# Interface mutations in a minibinder directed at a Mesorhizobium DUF3828 protein

The starting design was a helical minibinder of 90 residues, modelled with its first and fourth helices against a DUF3828 domain-containing protein from Mesorhizobium.

Target sequence: MLKTRLSVAAVLFAVACPAWAEPDVGDVSNRFCELQTADDMAGLRELMTADLRAIVEDAEERNAAVADASGHDSAPLAAGIPYRGVVDRPASCLASKVSPAANVTIVDIAYYSEKGERWTDRLVLKPETGEMRVDDILFASFPTDTYQAGLRRVLADTFDQ

Starting design: MEKFEKFLEKYEEFRERYKEYRRDRKKLLELSLEELKEIKKEIKELKKLIKELIEDEEFKKKYAGIIMVKGILYSLGKMEKIIEAKEKKE

Computed backbone of the complex, before any changes:
């Protein structure tokens, strides 16, 4: 039985080590949506990979330096880190299509406003230390498939990195 | 959105053309005043496009896009100020 043989291989790995408790894409995606509707930015940062968190922290440090030099309202991130493609807090958030890739998992995120407007972002998920983590957020507010800006790219361009 | 795509094409060309100078103040300041004047002209053209995007009714709604272009605007302004400071000393 092919399913049983694959299950045995996965079970042997899981029995041998915490690796059998594989990261759950659904769990992290659902938590992402809960935090987005709660507008919980600290929680959103806690879902990030170490690398993305470091990028966000560096951007905040650079922004603080600009604010000190030029005034708070002149700093590029005066409105904060863009954790989603729209500024308004979503009234609801739904994780849907999951698209596995070699090194990452992509999850479609649909936000709905109080007015019924719909936007989509995509989560880039990556396993890290036995947990699935957010490695990027790709914003639907940018043009076609040939260019896709996400949190990493926006912060890099914001501070000319 | 066509306006944003047009801006991005010009900005990516600018980044590639001046990649040796964008993050190396020393190299930037070694350029002649005539070369610096040309770079400043390109910066002003890019800043004009950004300002048009920020005021565009469709683009205004794209929060991450607004953040990105405001950051680019700031970075272009920094480079422009470095150039202007050298022009002042000369």
């Amino acid at each position: 039985m092919l399913k049983t043989r694959l299950s045995v291989a996965a079970v042997l790995f899981a029995v041998a080590c915490p690796a059998w408790a594989e990261p759950d894409v659904g769990d992290v995606s659902n938590r992402f949506c809960e935090l987005q509707t709660a507008d919980d930015m600290a929680g959103l940062r806690e879902l990030m990979t170490a690398d993305l968190r470091a990028i966000v922290e560096d951007a905040e440090e650079r922004n603080a330096a600009v604010a000190d030099a030029s005034g708070h309202d002149s700093a590029p991130l005066a409105a904060g880190i863009p954790y989603r493609g729209v500024v308004d807090r979503p009234a609801s958030c739904l994780a849907s299509k999951v698209s596995p890739a070699a090194n990452v998992t992509i999850v479609d995120i649909a936000y709905y406003s109080e007015k019924g407007e719909r936007w989509t972002d995509r989560l880039v998920l990556k396993p890290e230390t036995g947990e699935m983590r957010v490695d990027d957020i790709l914003f639907a507010s940018f043009p076609t498939d040939t260019y896709q800006a996400g949190l990493r790219r926006v912060l890099a361009d914001t501070f000319d990195q | 959105m066509e306006k944003f795509e047009k801006f991005l094409e010009k900005y990516e060309e600018f980044r590639e053309r001046y990649k040796e100078y964008r993050r190396d103040r020393k190299k930037l300041l070694e350029l002649s005043l005539e070369e610096l004047k040309e770079i400043k002209k390109e910066i002003k053209e890019l800043k004009k496009l950004i300002k048009e995007l920020i005021e565009d009714e469709e683009f205004k709604k794209k929060y991450a896009g607004i953040i990105m272009v405001k950051g680019i605007l700031y970075s272009l302004g920094k480079m422009e100020k470095i150039i202007e400071a050298k022009e002042k000393k000369e």

On binder helix 4, Y63 lay against the target loop around P82, A64 against target F139 and F142, and I67 against target L77 and P82. Further along, M68 met target F142, V154 and D157, and Y74 reached target V66. Helix 1 placed F4 on target F142 and P143 and formed salt bridges with target R153, D157 and D160. Every structure and effect reported here came from computational prediction rather than measurement.

## Helix 4 and the target loop around P82

The first candidate carried Y63→F, at a tyrosine that hydrogen-bonded to the backbone of target A79 and rested on target A79, P82 and V87. Per the run, the mutation appeared to boost predicted binding greatly, and it was carried forward. Phenylalanine kept that packing, extended it to target G80, I81 and V86, and made a backbone hydrogen bond with target G85. Losing the hydroxyl probably let the ring settle more fully into this largely nonpolar loop.

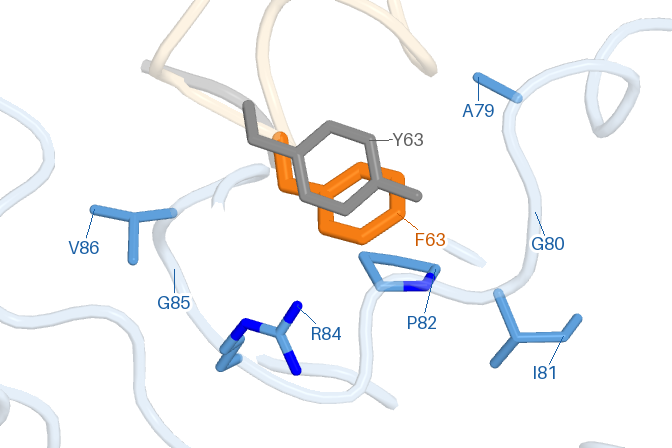
Binder Y63→F, with the old side chain in gray, the new one in orange and target residues including A79, I81, P82 and V86 in blue. These views use one predicted model apiece and draw its polar contacts as dashes; only those that persist from model to model count as bonds in the text.

Next came M1→L/K61→M/K81→H. Binder K61 had a salt bridge with target E117 and a backbone hydrogen bond with target V87, while M1 and K81 only grazed the target. The combination was neutral for predicted binding and was not kept. M61 preserved the backbone bond and leaned on target W119, which may have offset the lost salt bridge.

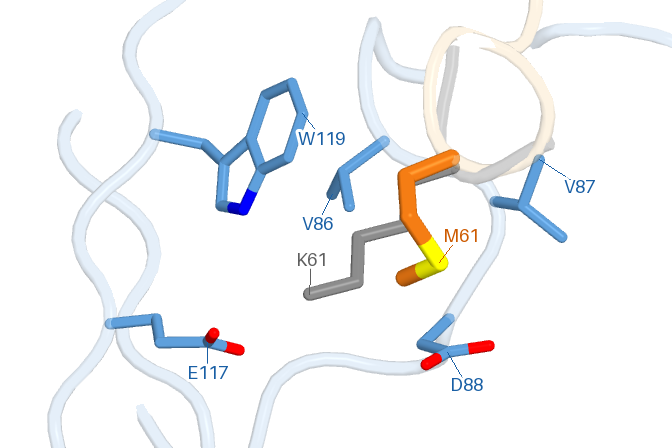
Binder K61→M beside target V87, E117 and W119.

In I67→L/G71→A/K81→A, the isoleucine being replaced sat among target L77, P82, V154 and T158. Binder G71 lightly brushed target P76, T158 and Q161, as K81 did target S70. Per the model, these mutations probably impaired recognition of the target severely, and they were dropped. L67 no longer reached target T158, while A71 pressed on T158 and Q161. Either the altered branching at 67 or the added methyl at 71 could have disturbed the seating of the helix.

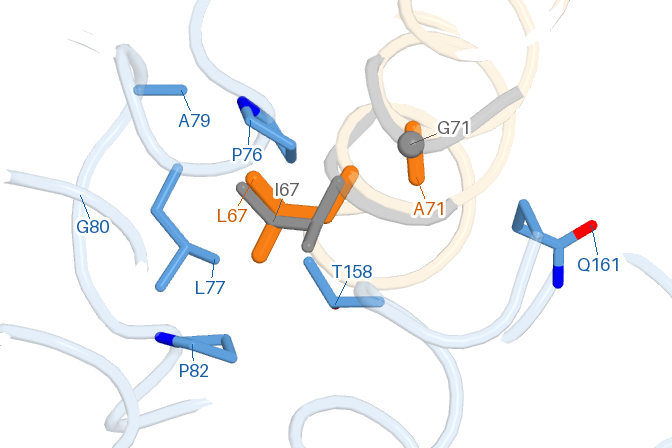
Binder I67→L/G71→A among target L77, P82, T158 and Q161.

The single mutation I72→S changed a side chain that rested on target Q161. It appeared neutral for predicted binding, and the best design so far stood. Serine hydrogen-bonded to the same glutamine, suggesting that a polar contact could substitute for nonpolar packing here.

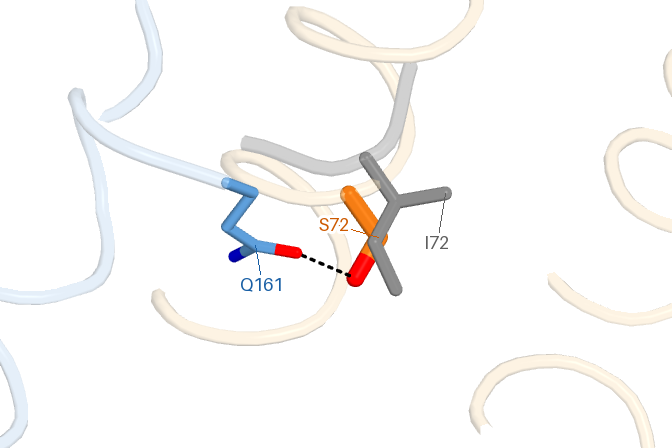
Binder I72→S next to target Q161.

L8→F/G71→Q enlarged two binder residues: L8, by now without a stable target contact, and G71, with its glancing approach to target P76, T158 and Q161. The pair was strongly unfavorable for predicted binding and was discarded. F8 reached target Y147 and Q71 met target D157 and T158, but binder I67, K70 and I72 lost their packing against target T158, P76 and Q161, respectively. A long side chain at 71 may have propped the helix away, although a contribution from F8 could not be excluded.

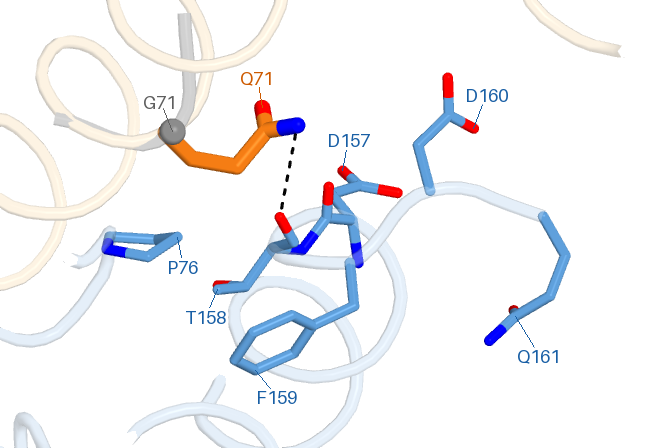
Binder G71→Q with target P76, D157, T158 and Q161.

I67→L/G71→A revisited the isoleucine on target L77, P82, V154 and T158 and the glycine one turn along, this time leaving binder K81 alone. Per the model, recognition again probably suffered severely, and the pair was set aside. L67 touched target A79 but lost V154 and T158, and A71 again met target T158 and Q161. The earlier loss therefore did not require K81→A, though the effects at 67 and 71 remained unseparated.

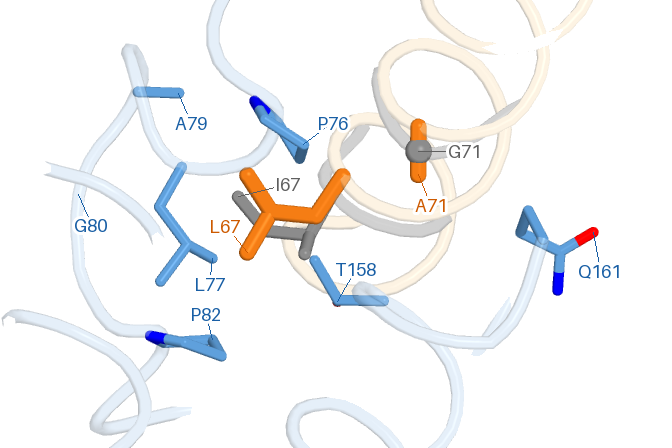
Binder I67→L/G71→A near target L77, A79, P82 and T158.

E5→K/F63→K/Y74→R introduced three positive side chains. Binder E5 had rested on target T144, F63 in the target's P82 loop, and Y74 on target V66 and P76. Per the run, the set appeared to compromise predicted binding heavily, and it was not retained. The binder shifted, with K5 against target P143, R74 keeping only target V66, and K63 losing target G80, I81, G85 and V86. Exchanging a well-seated ring for a flexible, charged chain was a plausible cause, but it was not tested alone.

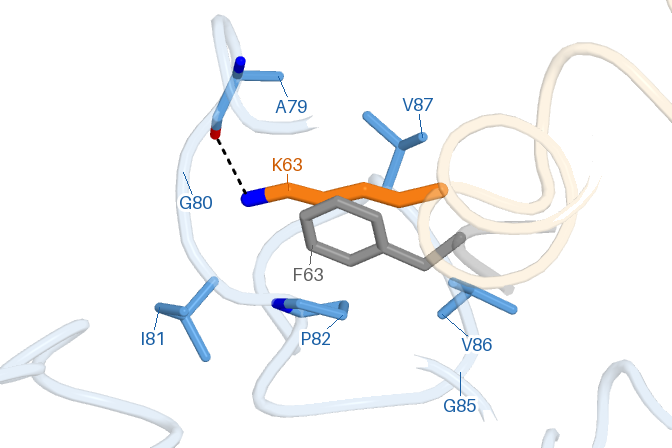
Binder F63→K at the target loop containing A79, P82 and V87.

## Around target F142, P143 and V154

L33→E/K62→L altered a helix 3 leucine with no lasting target contact and a loop lysine that skimmed target G85, V87, S141 and P143. The pair was favorable for predicted binding, and both mutations joined F63 in the best design so far. L62 nestled against target W119, F142 and P143, and binder K70 gained a hydrogen bond to the backbone of target D73. Because E33 made no stable contact either, covering this nonpolar patch with leucine was the likelier explanation.

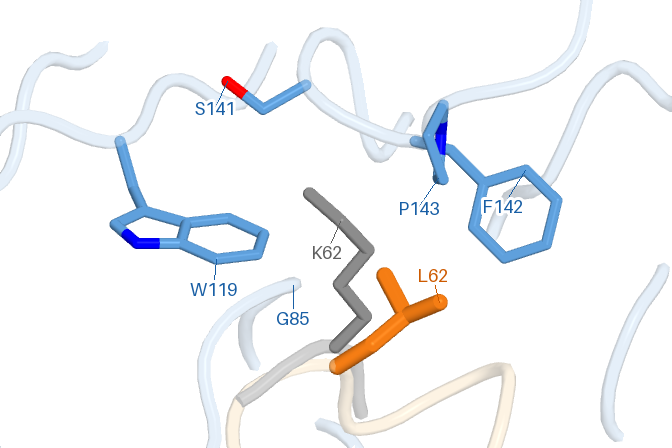
Binder K62→L facing target W119, F142 and P143.

The candidate I67→N/M68→Y/K70→Y changed the middle of helix 4. I67 still lay among target L77, P82, V154 and T158, M68 touched target F142 and Y147, and K70 engaged target D73 and P76. Per the model, the mutations probably impaired recognition, and none was kept. N67 bonded to the backbone of target G80 but gave up L77 and T158. Y68 traded target F142 for Q161, and Y70 spread over target P76, A78 and A79 without the D73 bond. A polar amide in the nonpolar setting of position 67 may have accounted for part of the loss.

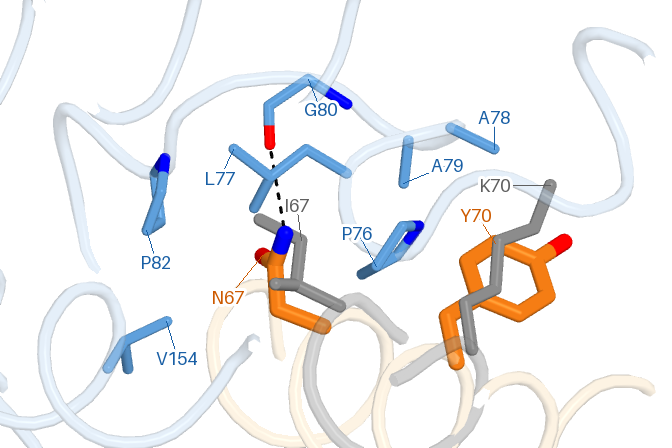
Binder I67→N/K70→Y with target P76, A78, G80, P82 and V154.

L62→F/I67→V/M68→L exchanged hydrophobic residues for others: L62 on the target's W119, F142 and P143 patch, I67 between target L77 and V154, and M68 on target F142 and Y147. Per the run, the combination appeared to boost predicted binding, and all three were carried forward. V67 kept all of isoleucine's partners, L68 met target Y147 and D157, and F62 retained only target P143. Binder F4 and E5 also gained contacts with target T144, and M1 made a backbone bond to target P143. Valine is β-branched like isoleucine, which may have preserved a fit that leucine did not, but no single mutation could be credited.

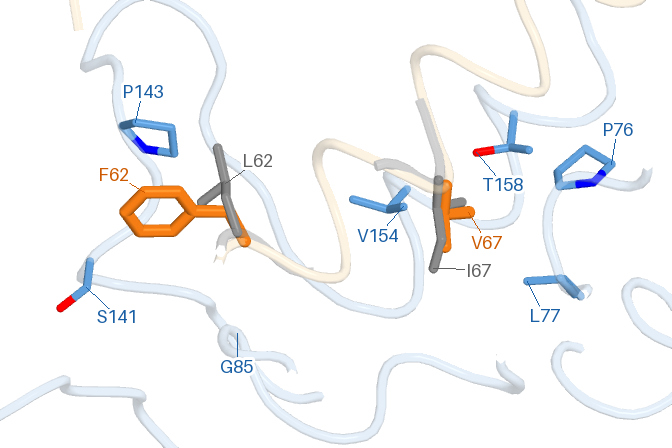
Binder I67→V/L62→F with target L77, P143, V154 and T158.

F63→Q/A64→K replaced both the ring in the target's P82 loop and the alanine tucked against target F139, F142 and V154. This was unfavorable for predicted binding and was not adopted. In a shifted pose, Q63 kept only a faint contact with target V87, while K64 bonded to the backbone of target R84 and lay along G85 to V87 and F142. The polar pair probably could not reproduce the close nonpolar fit of a ring and a methyl group.

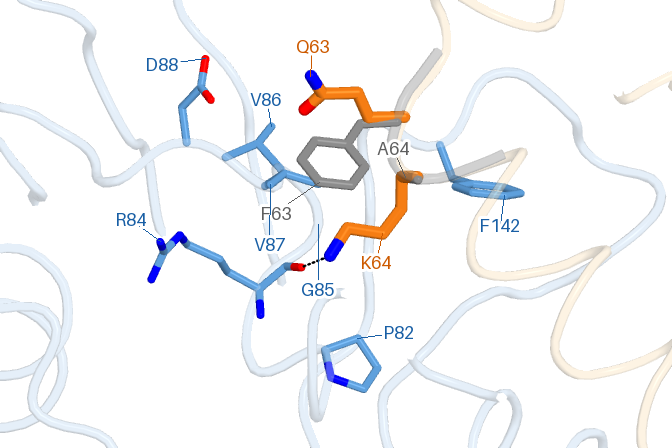
Binder A64→K/F63→Q near target R84, V87 and F142, with the old binder laid onto the new pose.

In E5→P/A64→G/K70→M, the original glutamate hydrogen-bonded to target T144, the alanine touched target F139, F142 and V154, and the lysine engaged target D73 and P76. Per the model, recognition was probably left intact, and the best design so far was unchanged. P5 stayed on target T144, G64 made only light contact, and M70 lay against target S74 and P76. Neither lost side-chain hydrogen bond seemed essential in this combination.

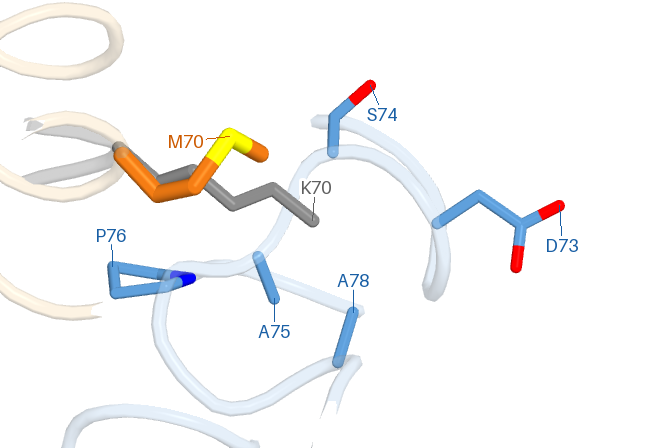
Binder K70→M beside target D73, S74 and P76.

F62→N/Y74→W changed the binder rings resting on target P143 and V66, respectively. The pair appeared to compromise predicted binding and was dropped. W74 still met target V66, whereas N62 left target P143 and scarcely engaged anything else. Loss of hydrophobic cover at 62 was the more evident reason, although the larger ring at 74 might also have mattered.

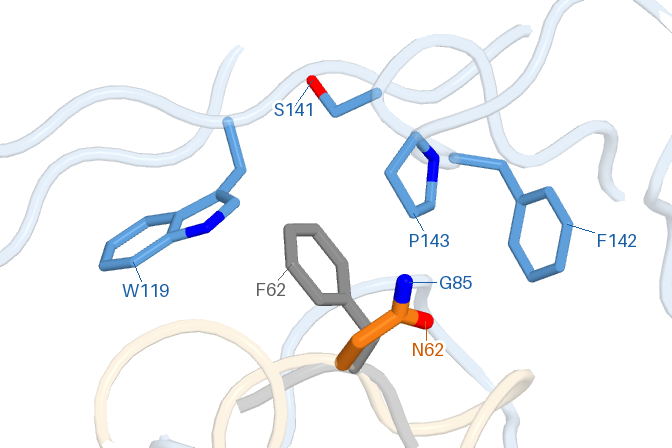
Binder F62→N near target W119, F142 and P143.

## From the T144 loop to the target's C terminus

E5→R reversed the charge of the binder residue that touched and hydrogen-bonded to target T144. It was unfavorable for predicted binding, so glutamate stayed. R5 lay on target P143 instead, binder F4 lost target T144, and binder M1 and F62 lost their interactions with target P143. Since proline had been tolerated in combination, the cause was probably arginine's bulk or charge rearranging these contacts, more than the missing hydrogen bond.

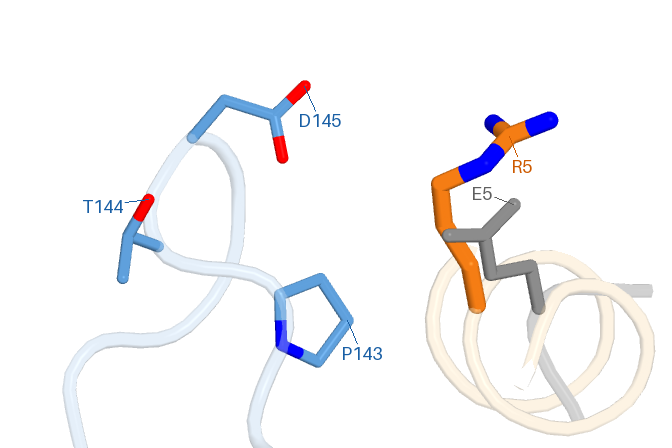
Binder E5→R alongside target P143, T144 and D145.

F63→Y/L68→F returned the hydroxyl to the ring in the target's P82 loop and enlarged the leucine on target Y147 and D157. Per the model, this probably left recognition about the same, and it was not carried forward. The binder moved: Y63 bonded to the backbone of target A79 while keeping the G85 bond, and F68 met target A149, R153, V154 and D157. Helix 1 exchanged contacts at target T144 for others at R153 and D157. The cost of tyrosine at 63 thus seemed to depend on context, perhaps being offset here by F68 and the new pose.

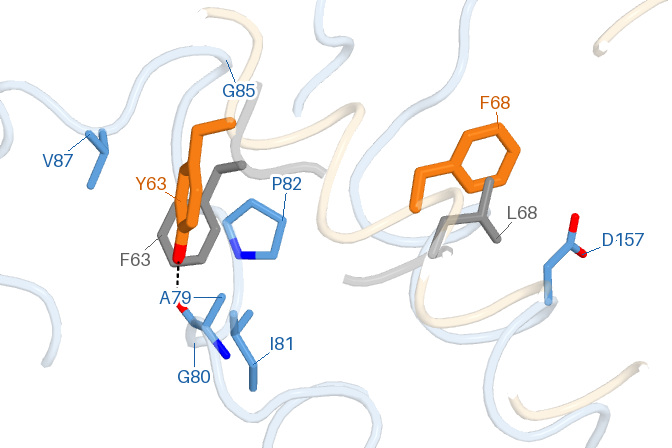
Binder F63→Y/L68→F with target A79, P82, G85 and D157.

Y11→R/I72→V altered two binder residues lying against target Q161, with the tyrosine also hydrogen-bonded to it. Per the run, the pair appeared to compromise predicted binding and was not kept. R11 retained a hydrogen bond without the packing, V72 had no stable contact, and binder S75 lost its bond to the backbone of target Q161. A looser hold on this terminal glutamine was a reasonable explanation, with the share of each mutation unknown.

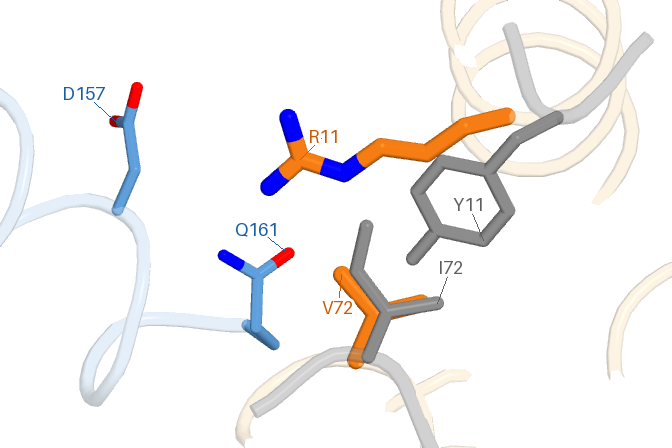
Binder Y11→R/I72→V near target D157 and Q161.

## The interface as a whole

The best design overall carried L33→E/K62→F/Y63→F/I67→V/M68→L. It was predicted to bind far better than the starting design, and its interface was modelled with confidence.

Final design: MEKFEKFLEKYEEFRERYKEYRRDRKKLLELSEEELKEIKKEIKELKKLIKELIEDEEFKKFFAGIVLVKGILYSLGKMEKIIEAKEKKE

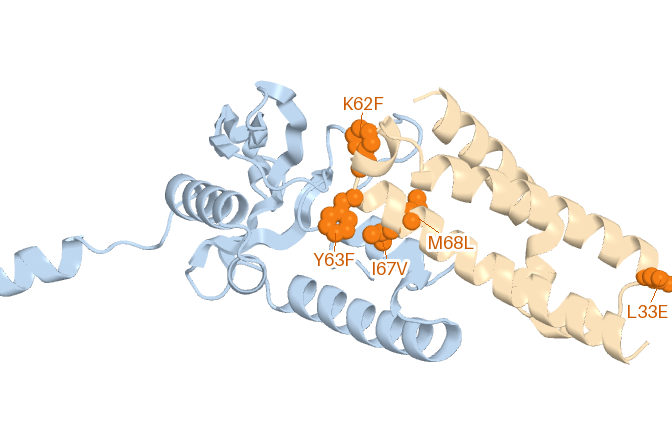
The whole final complex, with the target in pale blue, the binder in pale orange and the side chains that differ from the start as orange spheres.

The predictions favored a closely fitted, nonpolar face on binder helix 4. The clearest preference was for phenylalanine at 63, seated in the target loop from A79 to V87, although tyrosine was tolerated alongside F68. The better designs also had a small residue at 64, a β-branched hydrophobic one at 67 between target L77 and V154, a nonpolar one at 68 and glycine at 71. Around this core, they placed leucine or phenylalanine at 62 against target P143, F4 and E5 on the target's T144 loop, and Y11, I72 and S75 around target Q161. Binder positions 61, 70 and 72 accepted some substitutions that kept a contact.

The predictions argued directly against arginine at binder position 5. On the less certain evidence of combined mutations, they also disfavored lysine or glutamine at 63, polar residues at 62, lysine at 64, leucine or asparagine at 67, added bulk at 71, and changes that loosened the hold on target Q161.